# Changes to a minibinder against minor tail protein G

Target, minor tail protein G (possibly a single domain of it): MKSFLKTKNVPFCDETITITQLSGLERYDFLDYCSDLPKPDAPDKPAEDASDKELNQYYEAMSAVVKKWERLSFMGQSRLVAYGAKFDIEDLEERHQYIMSSMMPDQVKGLHDEIAKFSGIPLPDLEEETEERVDSEKELEPADPKG

Starting binder: QDDDDLEELFKILRKMFRLFLRLVRKAKKDGSPEAIKALKIFKYLFVDLINDLFVPFDDNDIYFVYHADYLTRLFDRFYAIVRRYDDDDDDDDQ

Predicted starting complex, target first:
Amino acid sequence: MKSFLKTKNVPFCDETITITQLSGLERYDFLDYCSDLPKPDAPDKPAEDASDKELNQYYEAMSAVVKKWERLSFMGQSRLVAYGAKFDIEDLEERHQYIMSSMMPDQVKGLHDEIAKFSGIPLPDLEEETEERVDSEKELEPADPKG
Amino acid sequence: QDDDDLEELFKILRKMFRLFLRLVRKAKKDGSPEAIKALKIFKYLFVDLINDLFVPFDDNDIYFVYHADYLTRLFDRFYAIVRRYDDDDDDDDQ
């Protein structure tokens, strides 16, 4: 049977891997997977008269929630990679586990972004990810007293 | 449509985060009471925004994966800065 899905080779680490576009069915199955992931609840918002200590307790609790969201993001990104890169593994679930257990989060994100773009899946505006804004944060940490 | 609104909200949040960083630099450099008061107000306003952004959107929105990644990175930067500034303030008590 003829496939209308395109493929291309992309560099990955010291290798080259083949990625493919997601089919319409795969795109909807991916969305269903992400929708079915259990999402954590945010901590209760502190009262308007909360002390600084209570605000800091809220931020600490929110930091724990944020770490759960980081895991969900990784699971969703790696799922898209499992659809768009075969790695000589026929079974989708086995492939997904391989990706999650053998790649760092930034590696998964890189492949995810390539496959999403190749599949016509819109990516958010990434101006915030420019190194210029990261550099501004680094400048704040190492206090440079020279004017 | 909901995706467009969320992207616009993130653009606003990026601008607010840049203002927050500018206020932190000014407060660290000058120590002015006005900058410190502005940081407290901004910290509370950010609580409202952060809570709203982690409420689930339409489950068919593929942006969920990217919005979660972006939001968690932004929160980690914000929290690291707030904690460092608050620790300095707590130690001094002066």
């Amino acid at each position: 049977m003829k496939s209308f899905l395109k493929t291309k080779n992309v560099p990955f680490c010291d290798e080259t891997i083949t990625i493919t576009q997601l089919s319409g069915l795969e795109r909807y199955d991916f969305l269903d997977y992400c929708s079915d992931l259990p999402k954590p609840d945010a901590p209760d918002k502190p009262a308007e008269d909360a002390s600084d200590k209570e605000l800091n307790q809220y931020y600490e609790a929110m930091s724990a929630v944020v770490k759960k969201w980081e895991r969900l993001s990784f699971m969703g990104q790696s799922r898209l990679v499992a659809y768009g890169a075969k790695f000589d593994i026929e079974d989708l679930e086995e492939r997904h586990q391989y990706i999650m257990s053998s790649m760092m989060p930034d590696q998964v994100k890189g492949l995810h972004d390539e496959i999403a773009k190749f599949s016509g899946i819109p990516l958010p505006d990434l101006e915030e990810e420019t190194e210029e804004r990261v550099d501004s944060e680094k400048e704040l940490e190492p206090a440079d007293p020279k004017g | 449509q909901d995706d467009d609104d969320l992207e616009e909200l993130f653009k606003i949040l990026r601008k607010m985060f840049r203002l927050f960083l500018r206020l932190v630099r000014k407060a660290k450099k000058d120590g002015s009471p006005e900058a410190i008061k502005a940081l407290k107000i901004f910290k509370y306003l950010f609580v409202d925004l952060i809570n709203d952004l982690f409420v689930p959107f339409d489950d068919n929105d593929i942006y969920f994966v990217y919005h979660a990644d972006y939001l968690t990175r932004l929160f980690d930067r914000f929290y690291a800065i707030v904690r460092r500034y608050d620790d300095d303030d707590d130690d001094d008590d002066q």

All structures and effects on binding described here came from computation, not from measurement.

Round 1. L21Q, in helix 1 of the binder, was expected to reduce affinity, and the starting design remained the reference. Leucine had only grazed target L140, yet with glutamine the complex could not be placed with confidence. So slight a contact does little to explain the loss.

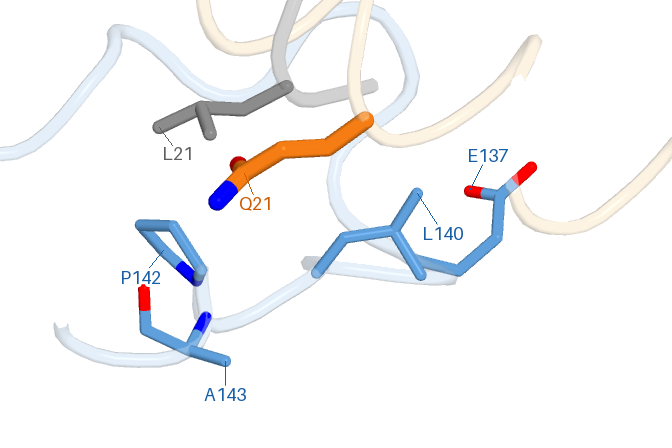
L21Q near target E137, L140 and P142, with the old side chain in gray, the new one in orange and target residues in blue. Only one of the repeated predictions is pictured each time, with dashes for its possible hydrogen bonds; the discussion ignores those that don't recur across predictions.

Round 2. T72V, in helix 3, left predicted affinity about the same and was not kept. Threonine had rested against target V66, W69 and E70. Valine, similar in shape but without a hydroxyl, retained V66 and E70 as the binder shifted, while binder V65 lost target G76. The hydroxyl appeared dispensable.

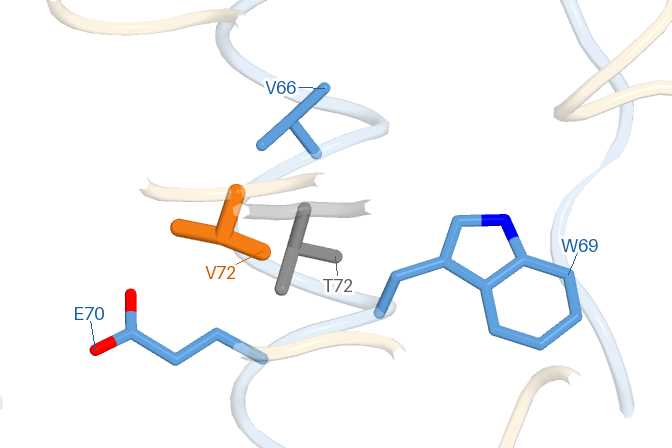
T72V with target V66, W69 and E70.

Round 3. With I62L, in the loop before helix 3, predicted affinity held steady, and the reference stood. Leucine extended isoleucine's contact with target L31 to F30 and C34, and binder Y44 gained a hydrogen bond to target D52. However, the binder moved, breaking its D69 salt bridge to target K109 and its T72 contact with target W69. Gains and losses may have cancelled.

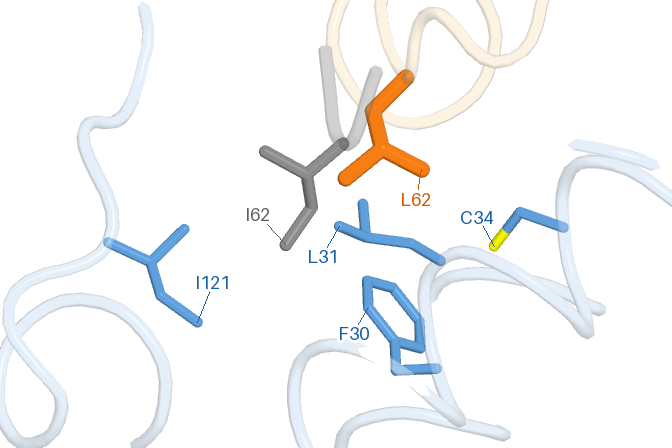
I62L with target F30, L31, C34 and I121.

Round 4. F57W, in helix 2, was predicted to bind better and became the reference. Neither aromatic side chain touched the target consistently, although binder V47 gained a backbone hydrogen bond with target Y59. The larger ring may have acted indirectly, but the contacts leave the cause open.

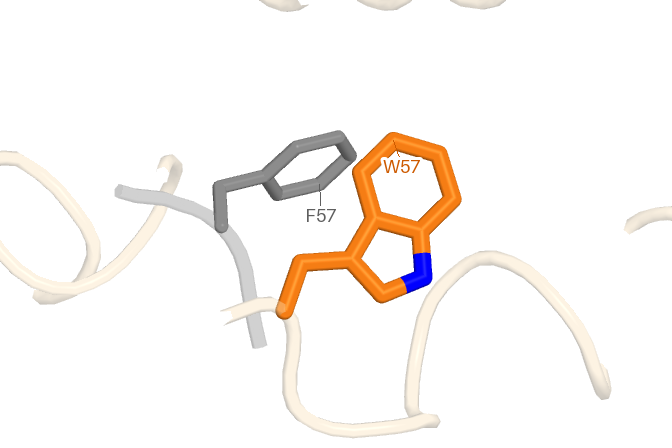
F57W, with no target residue near enough to be drawn.

Round 5. Predicted affinity decreased with D69N, in helix 3, and the change was dropped. Aspartate had formed a salt bridge with target K109, whereas asparagine only brushed S73, Q77 and K109. Since the two side chains are nearly the same size, the missing negative charge was the likely cause.

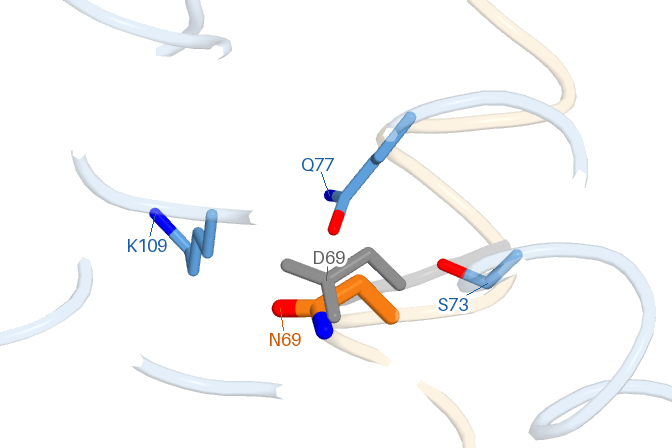
D69N with target S73, Q77 and K109.

Round 6. N51R, in helix 2, was expected to enhance affinity greatly and was carried forward. Asparagine had lain against target K45 and hydrogen-bonded to Y58 and the P43 backbone. Arginine kept the P43 bond and spread along A42, K45, Y58 and M62. As the binder resettled, its Y44 gained target Y58 and Y59 and its V47 gained M62, while its K43 let go of target D52, L55 and Y59. The broader packing probably outweighed both those losses and the like charge of nearby K45.

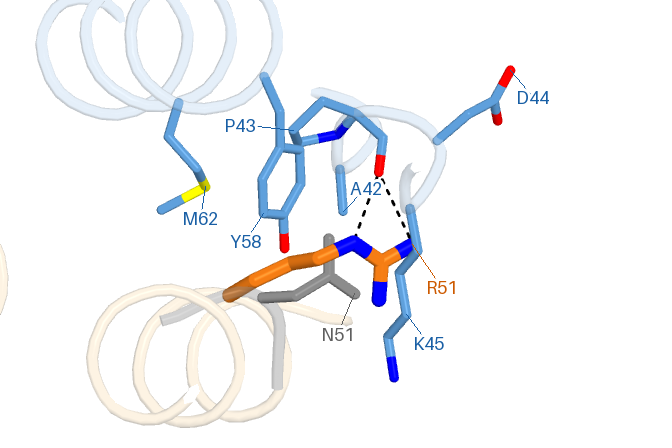
N51R with target A42, P43, K45, Y58 and M62.

Round 7. F64E/T72M, both in helix 3, was predicted to bind much worse and was discarded. Binder F64 had nestled among target C34, K39, W69 and L72, and binder T72 against V66, W69 and E70. The variant had no reliable modelled position on the target. A carboxylate would suit the largely nonpolar F64 site poorly, and methionine might crowd its own site, but the two effects could not be separated.

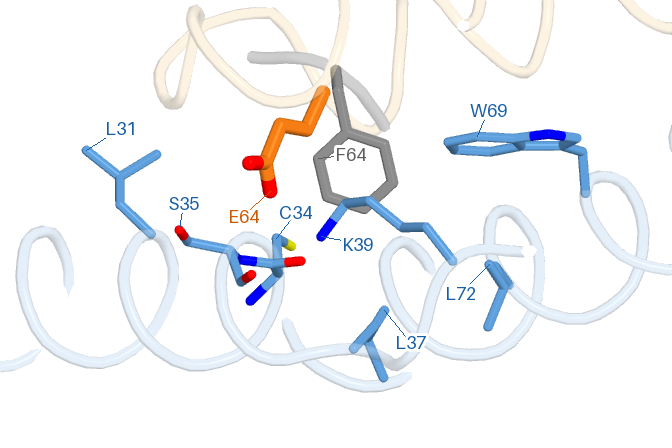
F64E with target C34, K39, W69 and L72.

Round 8. K11R, in helix 1, made no appreciable difference to predicted affinity and was not retained. The charge was conserved, and neither residue made a lasting contact with the target. Binder F54 lost touch with target M62, at no evident cost.

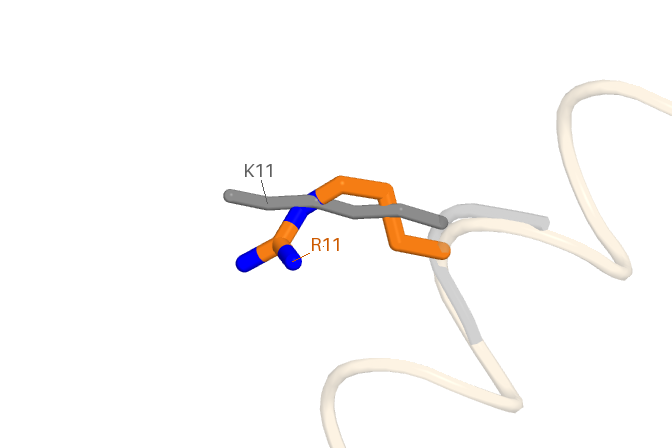
K11R, with no target residue within drawing range.

Round 9. For A68K, in helix 3, predicted affinity was lower, so alanine stayed. Both residues touched target W69, but lysine came with a shift of the binder. Binder F54, I62 and Y66 made new contacts, while binder V65 and Y70 lost target G76 and L126, respectively. A long, charged side chain may fit poorly where a methyl group had met the tryptophan.

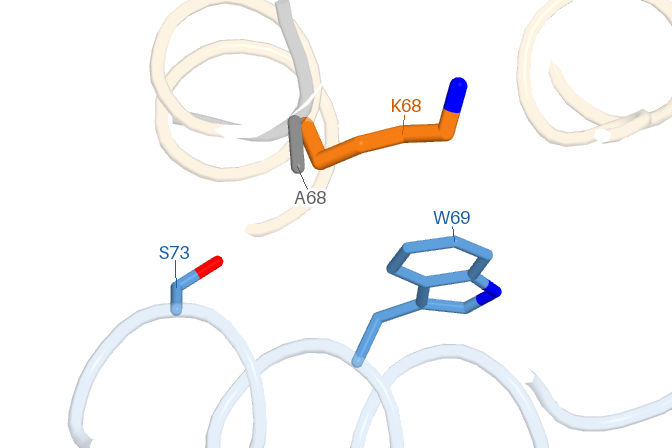
A68K with target W69 and S73.

Round 10. D69N, now on the reference containing W57 and R51, was expected to reduce affinity sharply and was again dropped. The salt bridge to target K109 once more gave way to glancing contacts, and binder Y44 also lost target Y58. A penalty in both backgrounds strengthened the case for an acid here.

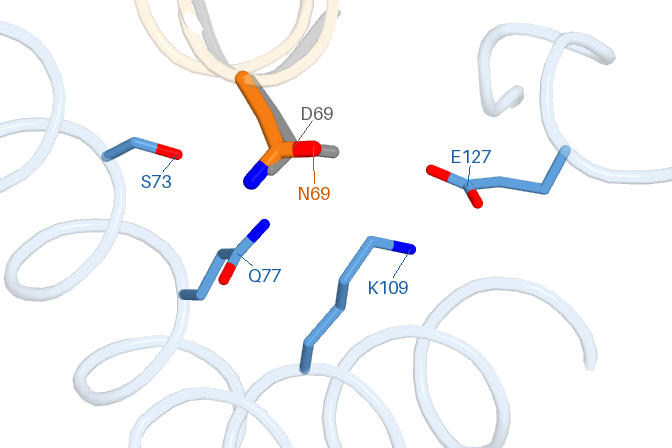
D69N with target S73, Q77, K109 and E127.

Round 11. R77G, in helix 3, caused a large decrease in predicted affinity and was rejected. Arginine had made only marginal contact with target E129, yet the glycine variant could not be positioned reliably. Glycine may have weakened the helix or removed a useful positive charge near an acidic stretch of the target; the contact alone does not account for the effect.

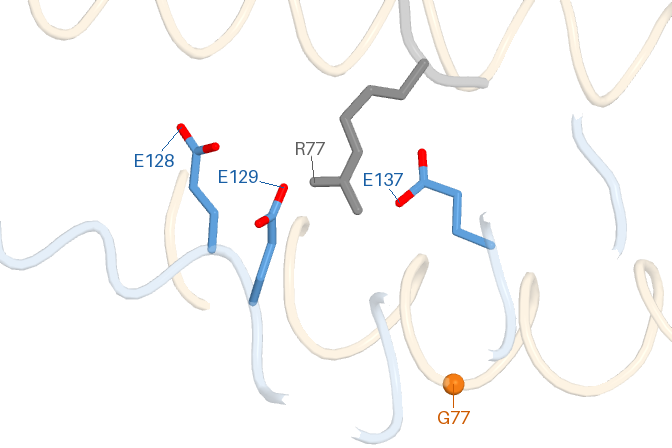
R77G, overlaid on the earlier design's pose, with target E128, E129 and E137.

Round 12. Predicted affinity was far lower with D48R, in helix 2, and the reference was unchanged. Aspartate had packed against target K45 and formed a salt bridge with it. No trustworthy arrangement of the complex emerged with arginine. The reversal plausibly turned attraction into repulsion, at a lysine already close to binder R51.

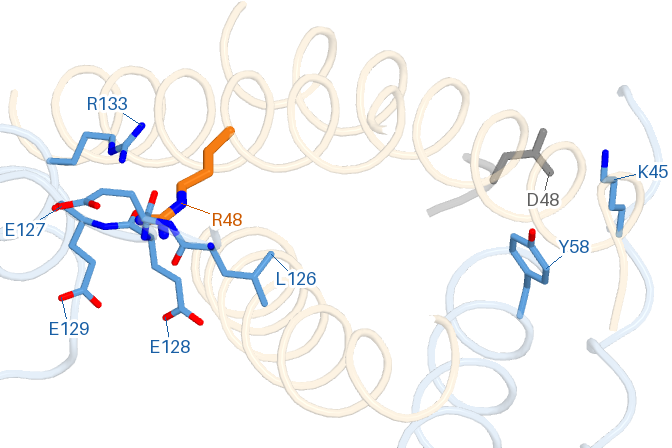
D48R, superimposed on the earlier design's pose, with target K45 and Y58.

Round 13. Y66W/R84T, both in helix 3, was predicted to bind about as well as the reference and was set aside. Tryptophan kept tyrosine's contacts with target H112, L123 and P124, and exchanged I121 for L126. Threonine gave up arginine's faint contact with target L140, and binder D69 gained a backbone hydrogen bond with target S73. The patch seemed to accept either ring, although the two changes could have offset each other.

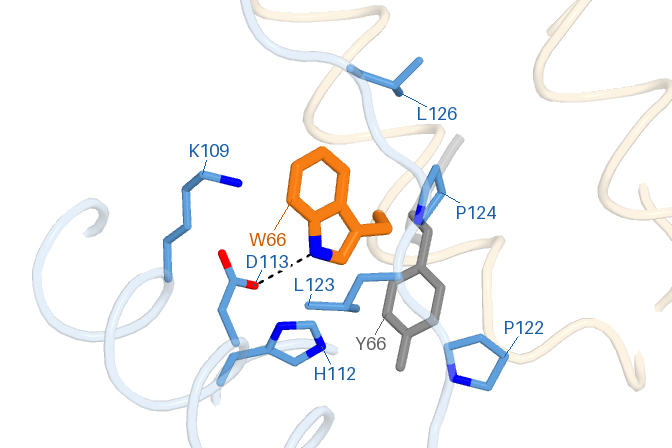
Y66W with target H112, L123, P124 and L126.

Round 14. Predicted affinity increased with Y44R, in helix 2, which gave a new reference. Tyrosine had leaned on target P46 and Y58. Arginine packed against P46 and L55, preserved the backbone hydrogen bond with Y59, and added hydrogen bonds to the backbone of P46 and A47. Its guanidinium group is well suited to exposed loop carbonyls, which probably explains the gain. This came despite binder D48 losing its salt bridge to target K45 and binder R51 losing target Y58.

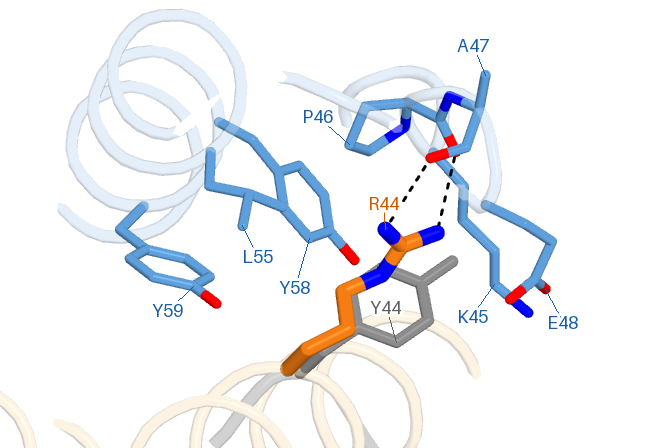
Y44R with target P46, A47, L55, Y58 and Y59.

Round 15. L21Q, repeated on this reference, left predicted affinity essentially unchanged and was not adopted. A fleeting contact with target S136 was replaced by one with V134, and binder Y66 lost target H112. The penalty of round 1 did not recur, suggesting that it depended on the rest of the design.

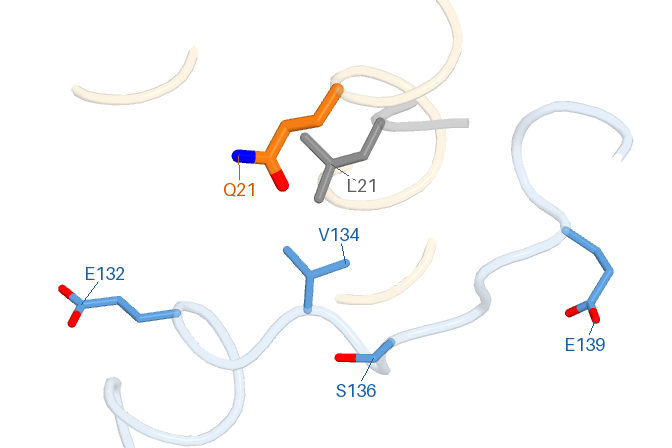
L21Q with target E132, V134, S136 and E139.

Round 16. H67Y/R77K, both in helix 3, was expected neither to enhance nor to reduce affinity, and the reference stood. Tyrosine reached target P124, where histidine had no stable contact. Lysine replaced arginine's salt bridge to target E129 with one to E128 and a hydrogen bond to the E129 backbone. The binder shifted, and its F17, R18 and L21 gained contacts without net benefit. Unlike glycine, lysine preserved both charge and helical preference, which may be why it was tolerated in this pair.

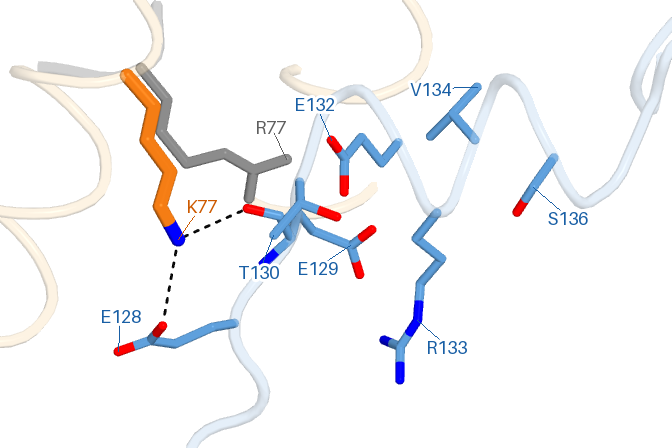
R77K with target E128, E129 and R133.

Round 17. D58E/V65P was predicted to bind better, and both changes entered the reference. In the loop after helix 2, glutamate just reached target S35 and K39, where aspartate had no consistent partner. Proline kept valine's contacts with target C34 and Q77, adding G76 and backbone hydrogen bonds with S73 and Q77. Binder Y66 gained target L126 and a hydrogen bond to the P124 backbone, and binder V24 met target L140. Proline suits the first turn of a helix and may have steadied helix 3, but neither change was tested alone.

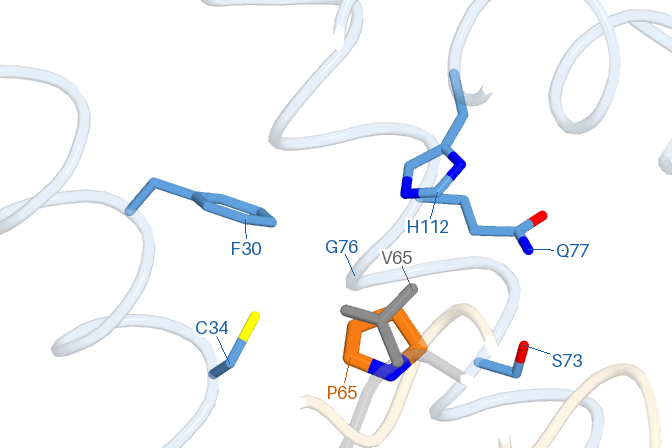
V65P with target C34, S73, G76 and Q77.

Round 18. With V47L, in helix 2, predicted affinity stayed level, and valine was retained. Both side chains packed against target Y58, Y59 and M62, so either aliphatic residue appeared sufficient. Binder F78 and V82 gained contact with target Y59, while binder R44 lost its backbone hydrogen bond with that residue.

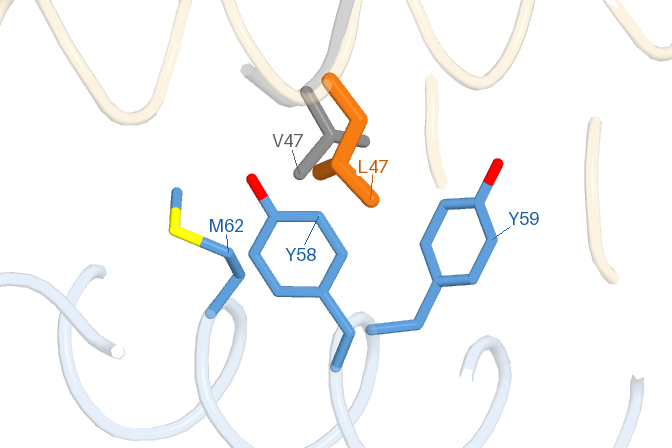
V47L with target Y58, Y59 and M62.

The best design was the reference from round 17, carrying Y44R/N51R/F57W/D58E/V65P. It was predicted to bind far better than the starting design, with a confidently modelled interface.

Final binder: QDDDDLEELFKILRKMFRLFLRLVRKAKKDGSPEAIKALKIFKRLFVDLIRDLFVPWEDNDIYFPYHADYLTRLFDRFYAIVRRYDDDDDDDDQ

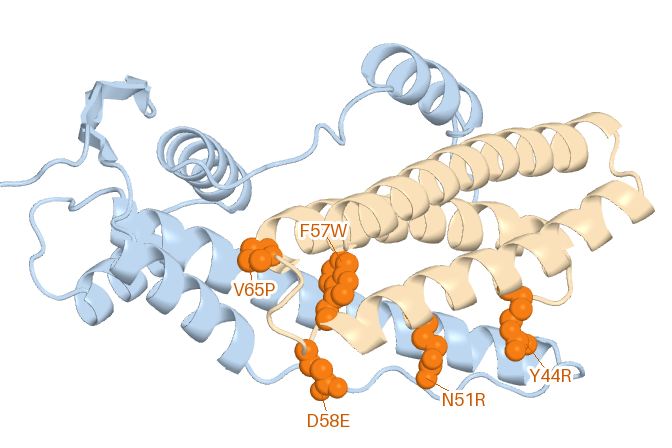
The final complex, with the target in pale blue, the binder in pale orange and side chains that differ from the start as orange spheres.

For this target, the predictions favored arginines at binder positions 44 and 51, long enough to pack along the target loop from A42 to A47 and hydrogen-bond to its backbone. They also favored an acid at binder 69, facing target K109, and valine or leucine at binder 47, against target Y58, Y59 and M62. Target W69 was surrounded by binder F54, W57, F64 and T72. Tryptophan was preferred to phenylalanine at binder 57, and threonine or valine served at 72. An aromatic ring at binder 66 covered target H112, L123 and P124, and P65 was favored together with E58.

The same predictions argued against neutralizing binder D69, placing arginine at 48 near target K45, replacing A68 with lysine, or combining F64E with T72M. At binder 77 they supported a basic side chain over glycine. Additional contacts alone did not reliably raise predicted affinity, particularly when the binder shifted to make them.